# Shaping an antibody Fv against a DUF2653 family protein

A glutamate in the middle of a short, acidic loop is the landmark of this site on a DUF2653 family protein. The site also takes in a strand near the N terminus and a helical surface that mixes charged and hydrophobic side chains.

Target sequence: MSLTVLSMDEIINAICLHMAERKGVQATDVQVELSWEEDTGYTAEVWTQGRSQYIVESNIIEAILRYLHTEYNIRAYREDVRLELDEEITAVVHG

Starting Fv: VH: QVQLVQSGAEVKKPGASVKVSCKAFGYDFTKRYMHWVRQAPGQGLEWVGWISFSNGGTRYAQKFQGRVTMTRDTSISTAYMELSRLRSDDTAVYYCARAPAKTIMTPASWGQGTMVTVSS VL: DIQMTQSPSSVSASVGDRVTIACQASQYRGILPNWYQQRPGKAPQLLIYATNRLESGVPSRFSGSGSGTDFTLTINSLQPEDFATYYCQQSALGALTFGGGTKLEIK

This is the structural model for those sequences.
Amino acid sequence: MSLTVLSMDEIINAICLHMAERKGVQATDVQVELSWEEDTGYTAEVWTQGRSQYIVESNIIEAILRYLHTEYNIRAYREDVRLELDEEITAVVHG
Amino acid sequence: QVQLVQSGAEVKKPGASVKVSCKAFGYDFTKRYMHWVRQAPGQGLEWVGWISFSNGGTRYAQKFQGRVTMTRDTSISTAYMELSRLRSDDTAVYYCARAPAKTIMTPASWGQGTMVTVSS
Amino acid sequence: DIQMTQSPSSVSASVGDRVTIACQASQYRGILPNWYQQRPGKAPQLLIYATNRLESGVPSRFSGSGSGTDFTLTINSLQPEDFATYYCQQSALGALTFGGGTKLEIK
């Protein structure tokens, strides 16, 4: 089965698009740092308008699902998306 | 320091299959993506697909779906690409290329290429 | 799929010249393209990744720029070894696309 994989840059772009829409700003005005830690799992720090907030894995997956639908007309479900950490953080989409 | 060494040139008849190997030397290979890219004589680069060494997952270009199979043997740091039902327009140099950490979609270190000639 | 259109398809230039090669993506995806050099009879070599970052060992006369869908590779003060074919490359959803290439020939 051929896999759909979002690179770290694609995940960051998905988050930028998602947060830009929610905040009413341009995607290029959003900065994102994606990370993994044992205690918190996958998180992203998101800067908009000079302030930051953290989003957790469920929010990151929501951004990915919206990105797939909006940009590619791909309908995927939360259980189809898995964040992975190898050399970089990636998202694997089954289906 | 990274070296990718590919198997030798192949001459095949239409309808046959070819399997090209790519062996990595110089560091831990088990956590990398290996891309395959081909180039027909006088033409540009065409991505065939990739395989993840860590889990064996693959992605193939739509053009090759159903005709290509990529595998790996982590014990000898070797990736394989097999292309079946060969046609004359599959004549090309086939390259393997490793993507480094943090840029898994950036083929950076390239093998020397394997010429596959398909002729009747 | 994203299409990558390079221009020009070929260019003639002299040693010492400045050359600019363009690459245009068919759709914006926010993905930063890479650039490769291929000398005749040789495998491609990565020059620039993420639009403007030089790969280790690449001379500073090479530079990349761009945003959105429009990207460029610039070679300042051409050297004899720079006569080669250049490719841009981008990815989307784990699939790679190369531009058609730009052949840089000695005038």

All structures and binding effects here are model predictions, and experiments might disagree. Numbering is sequential along each chain and follows no antibody scheme. Binder residues carry a VH or VL label; unlabelled residues belong to the target.

At the start, that glutamate, Glu87, lay against VH Lys31 and formed a salt bridge with VH Arg32. VH Trp50 and VH Met105 rested on Val5 in the strand, while VL Leu93 sat between the strand and the helices.

## 1. VH R32Y, VH A101P and VL I31N

This variant was predicted to bind about as tightly as the start, which remained the working design. VH Tyr32 gave up the salt bridge to Glu87, and VH Pro101, like the alanine before it, only grazed that residue. VL Asn31 lost the isoleucine's packing on Glu10. Since these losses cost so little overall, neither contact appeared essential.

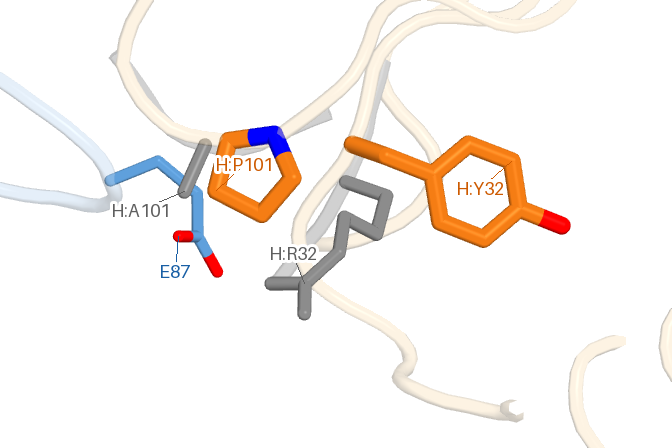
VH R32Y and VH A101P beside Glu87, with old side chains gray, new ones orange and target residues blue. Each close-up shows one of several predicted models, with close polar atoms joined by dashes; the description keeps to bonds found in a majority of the models.

## 2. VH R59T and VL L93W

The pair was expected to make a far weaker binder and was dropped. VH Arg59 had hydrogen-bonded to the Leu3 backbone, and VL Leu93, in CDR-L3, had nestled among Thr4, Leu6, Leu68 and Tyr72. Tryptophan may be too large for that niche, but the variant could not be placed reliably, and either mutation could have been responsible.

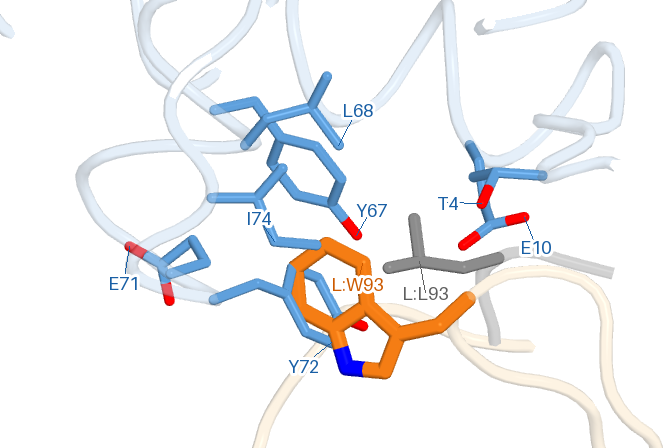
VL L93W laid onto the earlier pose, near Thr4, Glu10, Leu68 and Tyr72.

## 3. VH Y33I, VH M105Q and VL L93F

Predicted binding was far weaker here too, so the start was retained. VH Tyr33 had only brushed Val5, whereas VH Met105 had packed against it. Glutamine made that position polar, and phenylalanine put a rigid ring in place of VL Leu93. Both were plausible liabilities, though no dependable complex emerged to distinguish them.

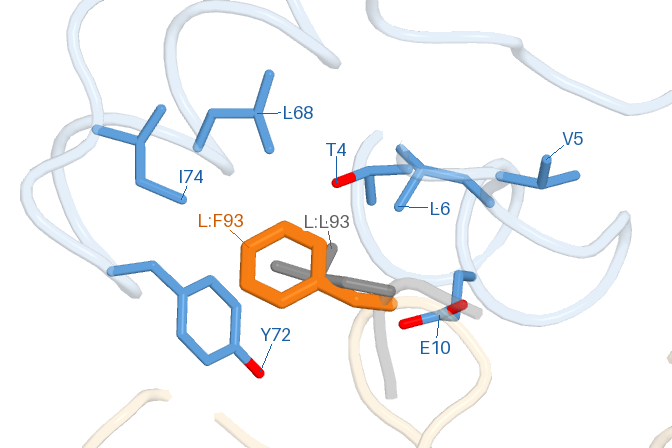
VL L93F among Thr4, Leu6, Leu68 and Tyr72.

## 4. VH T103K

This single mutation gave a variant predicted to bind more tightly, and it became the working design. The threonine in CDR-H3 had scarcely reached Glu88. Lysine formed a salt bridge with Asp9 and a hydrogen bond from its backbone to Glu88, suggesting that a long, positive side chain suited this acidic patch. Nearby, VH Arg32 and VH Tyr33 gained backbone hydrogen bonds to Glu87 and VH Ile104 settled against Ser7, although VH Met105 eased off Val5.

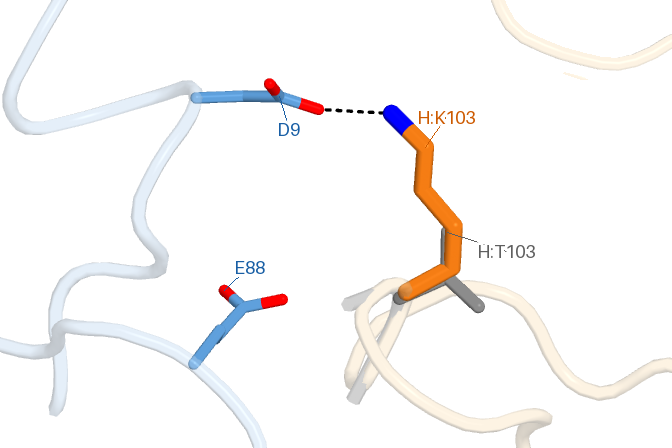
VH T103K with Asp9 and Glu88.

## 5. VH R32Y and VL Y28K

The variant was predicted to bind far more weakly and was set aside. VH Arg32 had contacted Glu87, and VL Tyr28, in CDR-L1, had lain against Glu71 and Tyr72. The new arrangement was uncertain, but VH R32Y had been tolerated in variant 1, so suspicion fell on the loss of the VL aromatic ring.

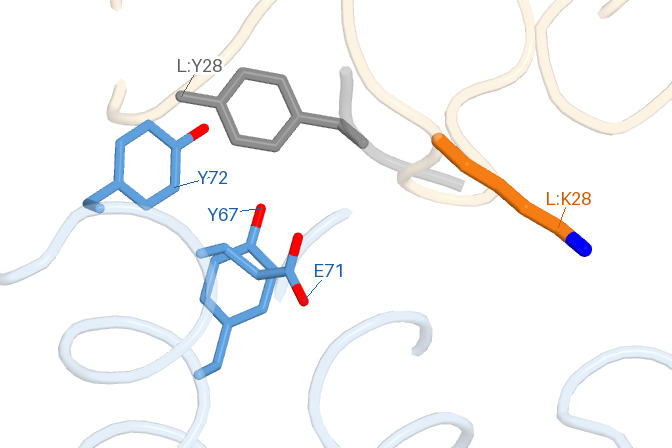
VL Y28K superimposed on the earlier pose, beside Tyr67, Glu71 and Tyr72.

## 6. VH K31R and VH K103G

A far weaker binder was expected from these mutations, and neither was kept. Arginine preserved the charge of VH Lys31 beside Glu87, whereas glycine removed the VH Lys103 side chain that reached Asp9 and may have loosened CDR-H3. The glycine seemed the likelier cause, although there was no trustworthy pose to check.

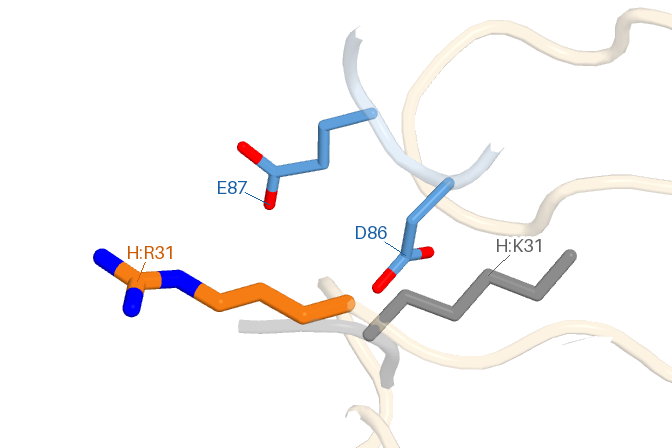
VH K31R next to Asp86 and Glu87.

## 7. VH R59I, VL Y28D and VL L93V

This combination was predicted to bind much more weakly, leaving the working design unchanged. Isoleucine could not reproduce the side-chain hydrogen bond from VH Arg59 to Leu3. Aspartate replaced VL Tyr28 with a negative charge near Glu71, and valine offered less reach than VL Leu93. With the binding mode unresolved, any of these could have contributed.

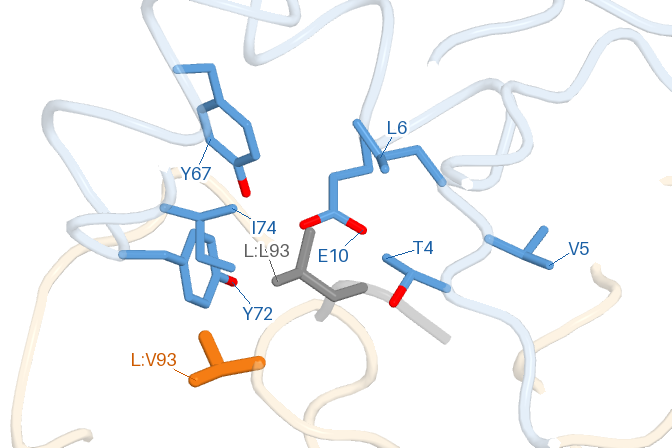
VL L93V laid onto the earlier pose, with Thr4, Leu6, Glu10 and Tyr72.

## 8. VH K31N and VH K102H

Together these were expected to give a far weaker binder, and they were discarded. VH Lys31 had packed on Glu87, while VH Lys102 had merely skirted Glu87 and Glu88. Those modest contacts hardly explained so large a drop, and the variant had no reliable pose. Reduced positive charge facing the acidic loop was one possibility.

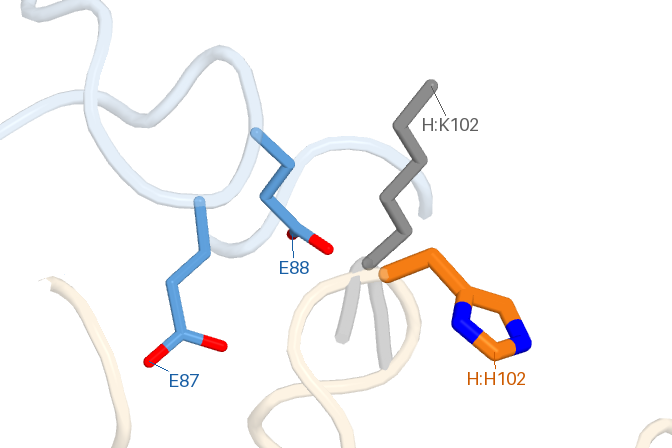
VH K102H overlaid on the earlier pose, near Glu87 and Glu88.

## 9. VL L93K and VL G94R

The prediction was again for far weaker binding, and the working design stood. VL Gly94 had paired backbone to backbone with Val5, next to the largely hydrophobic seat of VL Leu93. Long, charged side chains could have disrupted this close approach, although their positions could not be modelled with confidence.

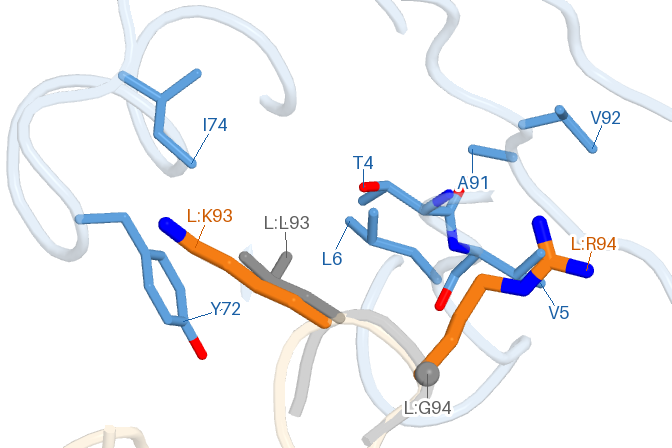
VL L93K and VL G94R laid onto the earlier pose, around Thr4, Val5, Leu6 and Tyr72.

## 10. VH R32Y and VL G30L

This variant was expected to be a stronger binder, and both mutations were carried forward. VL Gly30 had made only glancing contact with Asn13; leucine packed against Asn13 and Ala27, and its backbone hydrogen-bonded to Asn13. VH Tyr32 largely let go of Glu87, but VH Tyr33 packed there, VH Ser52 hydrogen-bonded to it, and VH Lys31 gained a salt bridge with Asp86. The added helix packing was an attractive explanation, though the leucine was never tested alone.

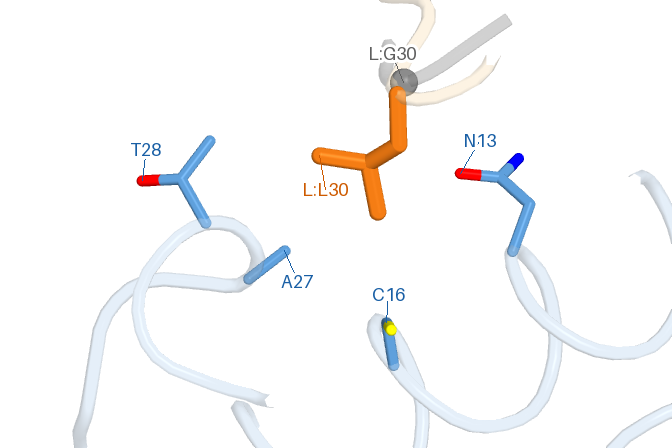
VL G30L with Asn13, Cys16, Ala27 and Thr28.

## 11. VH K102G and VH M105F

With these mutations, the Fv was predicted to bind far more weakly, so the variant was dropped. VH Lys102 had packed on Met8 and used its backbone to hold Glu87 and Glu88, while VH Met105 had lightly touched Ser7. Without a credible new pose, the effects of losing the lysine and adding a ring could not be separated.

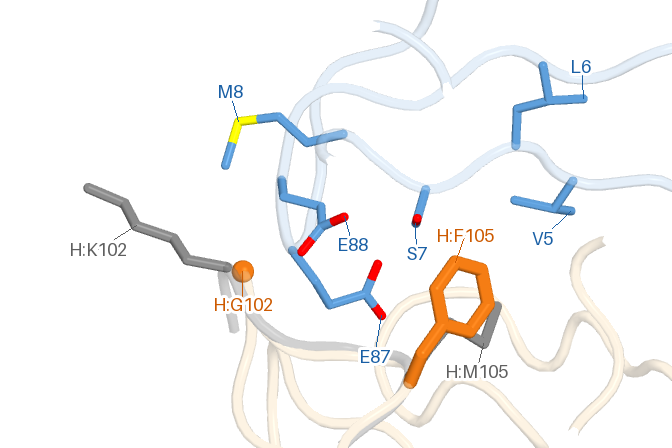
VH K102G and VH M105F overlaid on the earlier pose, near Val5, Ser7, Met8, Glu87 and Glu88.

## 12. VH N55S and VH K103Y

This pair was expected to yield a much weaker binder and was not adopted. The shorter VH Ser55 lost the asparagine's hydrogen bond to Asp86. VH Tyr103 lacked the salt bridge to Asp9 and only grazed Glu88. VH Lys31 also lost its bridge to Asp86, and VH Lys102 its backbone bonds to Glu87 and Glu88, suggesting a general loosening around the acidic loop.

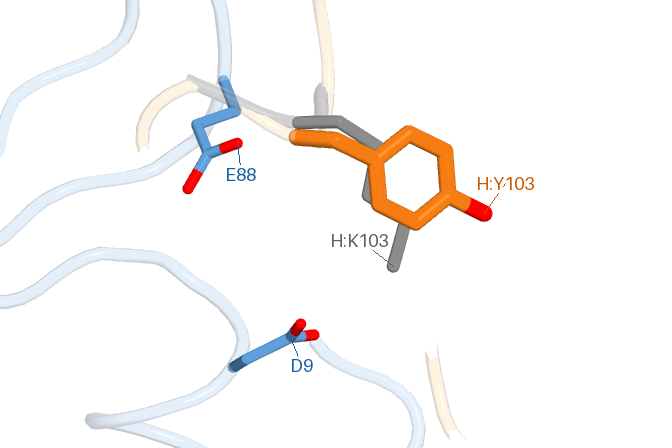
VH K103Y beside Asp9 and Glu88.

## 13. VH K102G, VL R29V and VL I31L

Tighter binding was predicted for this variant, which became the working design. VH Gly102 gave up Met8 but kept the backbone bonds to Glu87 and Glu88, so these did not require lysine. VL Val29 lost the arginine's hydrogen bond to Tyr72, and VL Leu31 shed the isoleucine's packing on Asp9, Glu10 and Asn13. In exchange, VL Tyr28 gained packing on Leu17 and a backbone hydrogen bond to Tyr72, and VL Leu32 met Asp9. CDR-L1 may have settled more favorably, but the contacts did not fully explain the gain, especially as the VH Lys103 salt bridge disappeared.

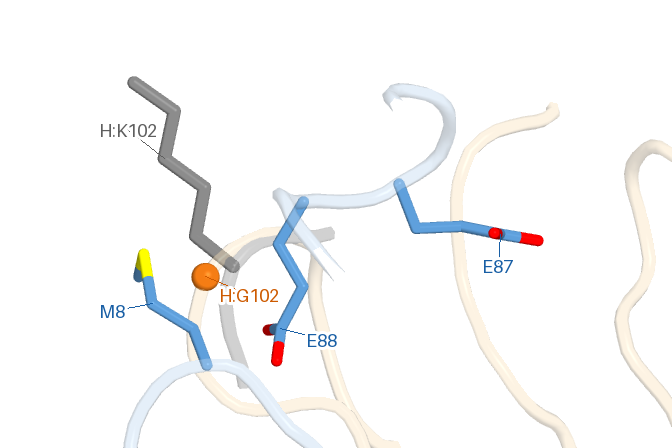
VH K102G with Met8, Glu87 and Glu88.

## 14. VH M105F

On its own, this mutation was predicted to make the Fv bind far more weakly, and methionine stayed. VH Met105 had only skimmed Val5 and Ser7, yet phenylalanine left no well-defined complex. Perhaps a flexible chain fitted where a rigid ring could not. The result also made VH M105F the probable culprit in variant 11.

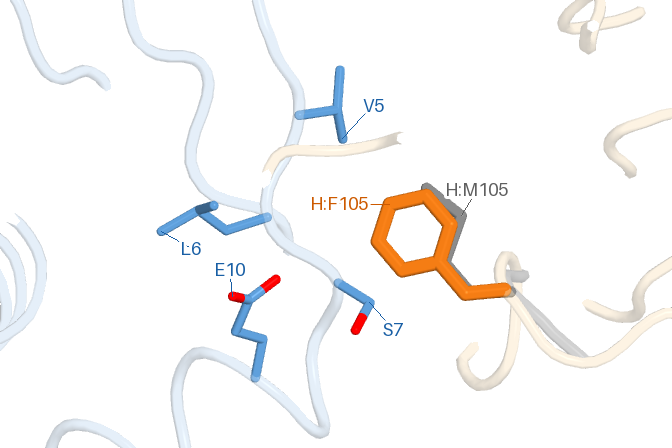
VH M105F laid onto the earlier pose, near Val5, Leu6, Ser7 and Glu10.

## 15. VH S52K and VH G57L

These CDR-H2 mutations were expected to produce a stronger binder, and both were kept. VH Ser52 had hydrogen-bonded to Glu87; lysine packed against it and formed salt bridges with both Asp86 and Glu87. VH Leu57 reached Leu3, where glycine had made no lasting contact. Together, the charge pairing and hydrophobic packing apparently outweighed the lost hydrogen bonds from VH Ser54 and VH Asn55 to Asp86.

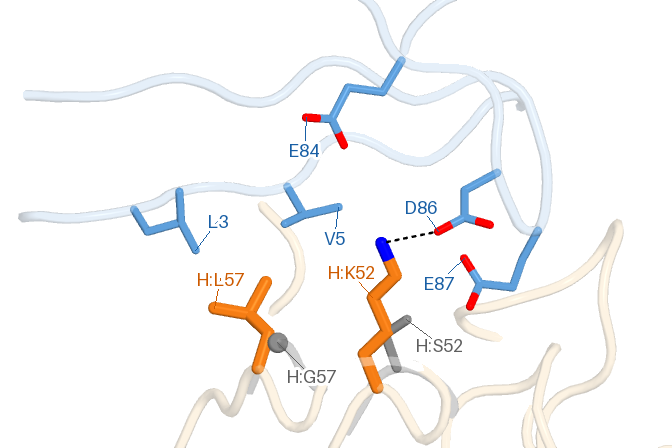
VH S52K and VH G57L with Leu3, Val5, Asp86 and Glu87.

## The final design and what the target favors

Variant 15 was the best overall, with a confidently modelled interface and far tighter predicted binding than the start. It carried R32Y, S52K, G57L, K102G and T103K in VH, and R29V, G30L and I31L in VL.

Final Fv: VH: QVQLVQSGAEVKKPGASVKVSCKAFGYDFTKYYMHWVRQAPGQGLEWVGWIKFSNGLTRYAQKFQGRVTMTRDTSISTAYMELSRLRSDDTAVYYCARAPAGKIMTPASWGQGTMVTVSS VL: DIQMTQSPSSVSASVGDRVTIACQASQYVLLLPNWYQQRPGKAPQLLIYATNRLESGVPSRFSGSGSGTDFTLTINSLQPEDFATYYCQQSALGALTFGGGTKLEIK

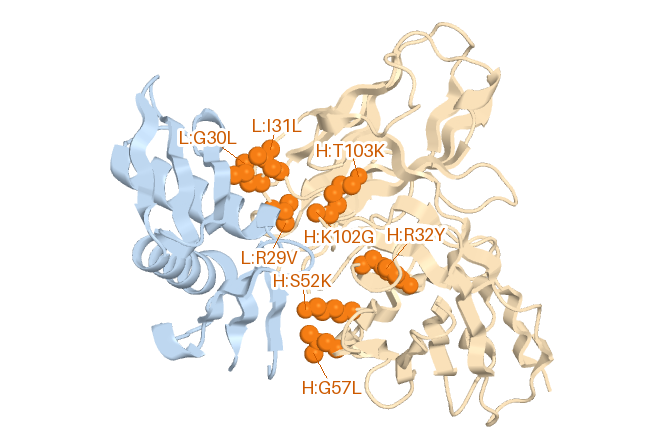
The final complex, with the target pale blue, the binder pale orange and side chains that differ from the start as orange spheres.

The predictions favored positive charge facing Asp86 and Glu87, supplied by VH Lys31 and VH Lys52, with the CDR-H3 backbone hydrogen-bonding to Glu87 and Glu88. Lysine was also the best residue tried at VH 103, even though its salt bridge did not persist. Along the strand and helices, they favored hydrophobic side chains: VH Leu57 on Leu3, VH Trp50 and VH Met105 on Val5, VL Tyr28 on Leu17, VL Leu30 on Asn13 and Ala27, and VL Leu93 on Thr4 and Tyr72, beside the small VL Gly94.

The clearest thing to avoid was phenylalanine at VH 105. Every variant that replaced VH Lys31, VH Arg59, VH Lys103, VL Tyr28 or VL Leu93 was also predicted to bind far more weakly. Those mutations always came with others, so the predictions favored keeping these residues without proving any one of them indispensable.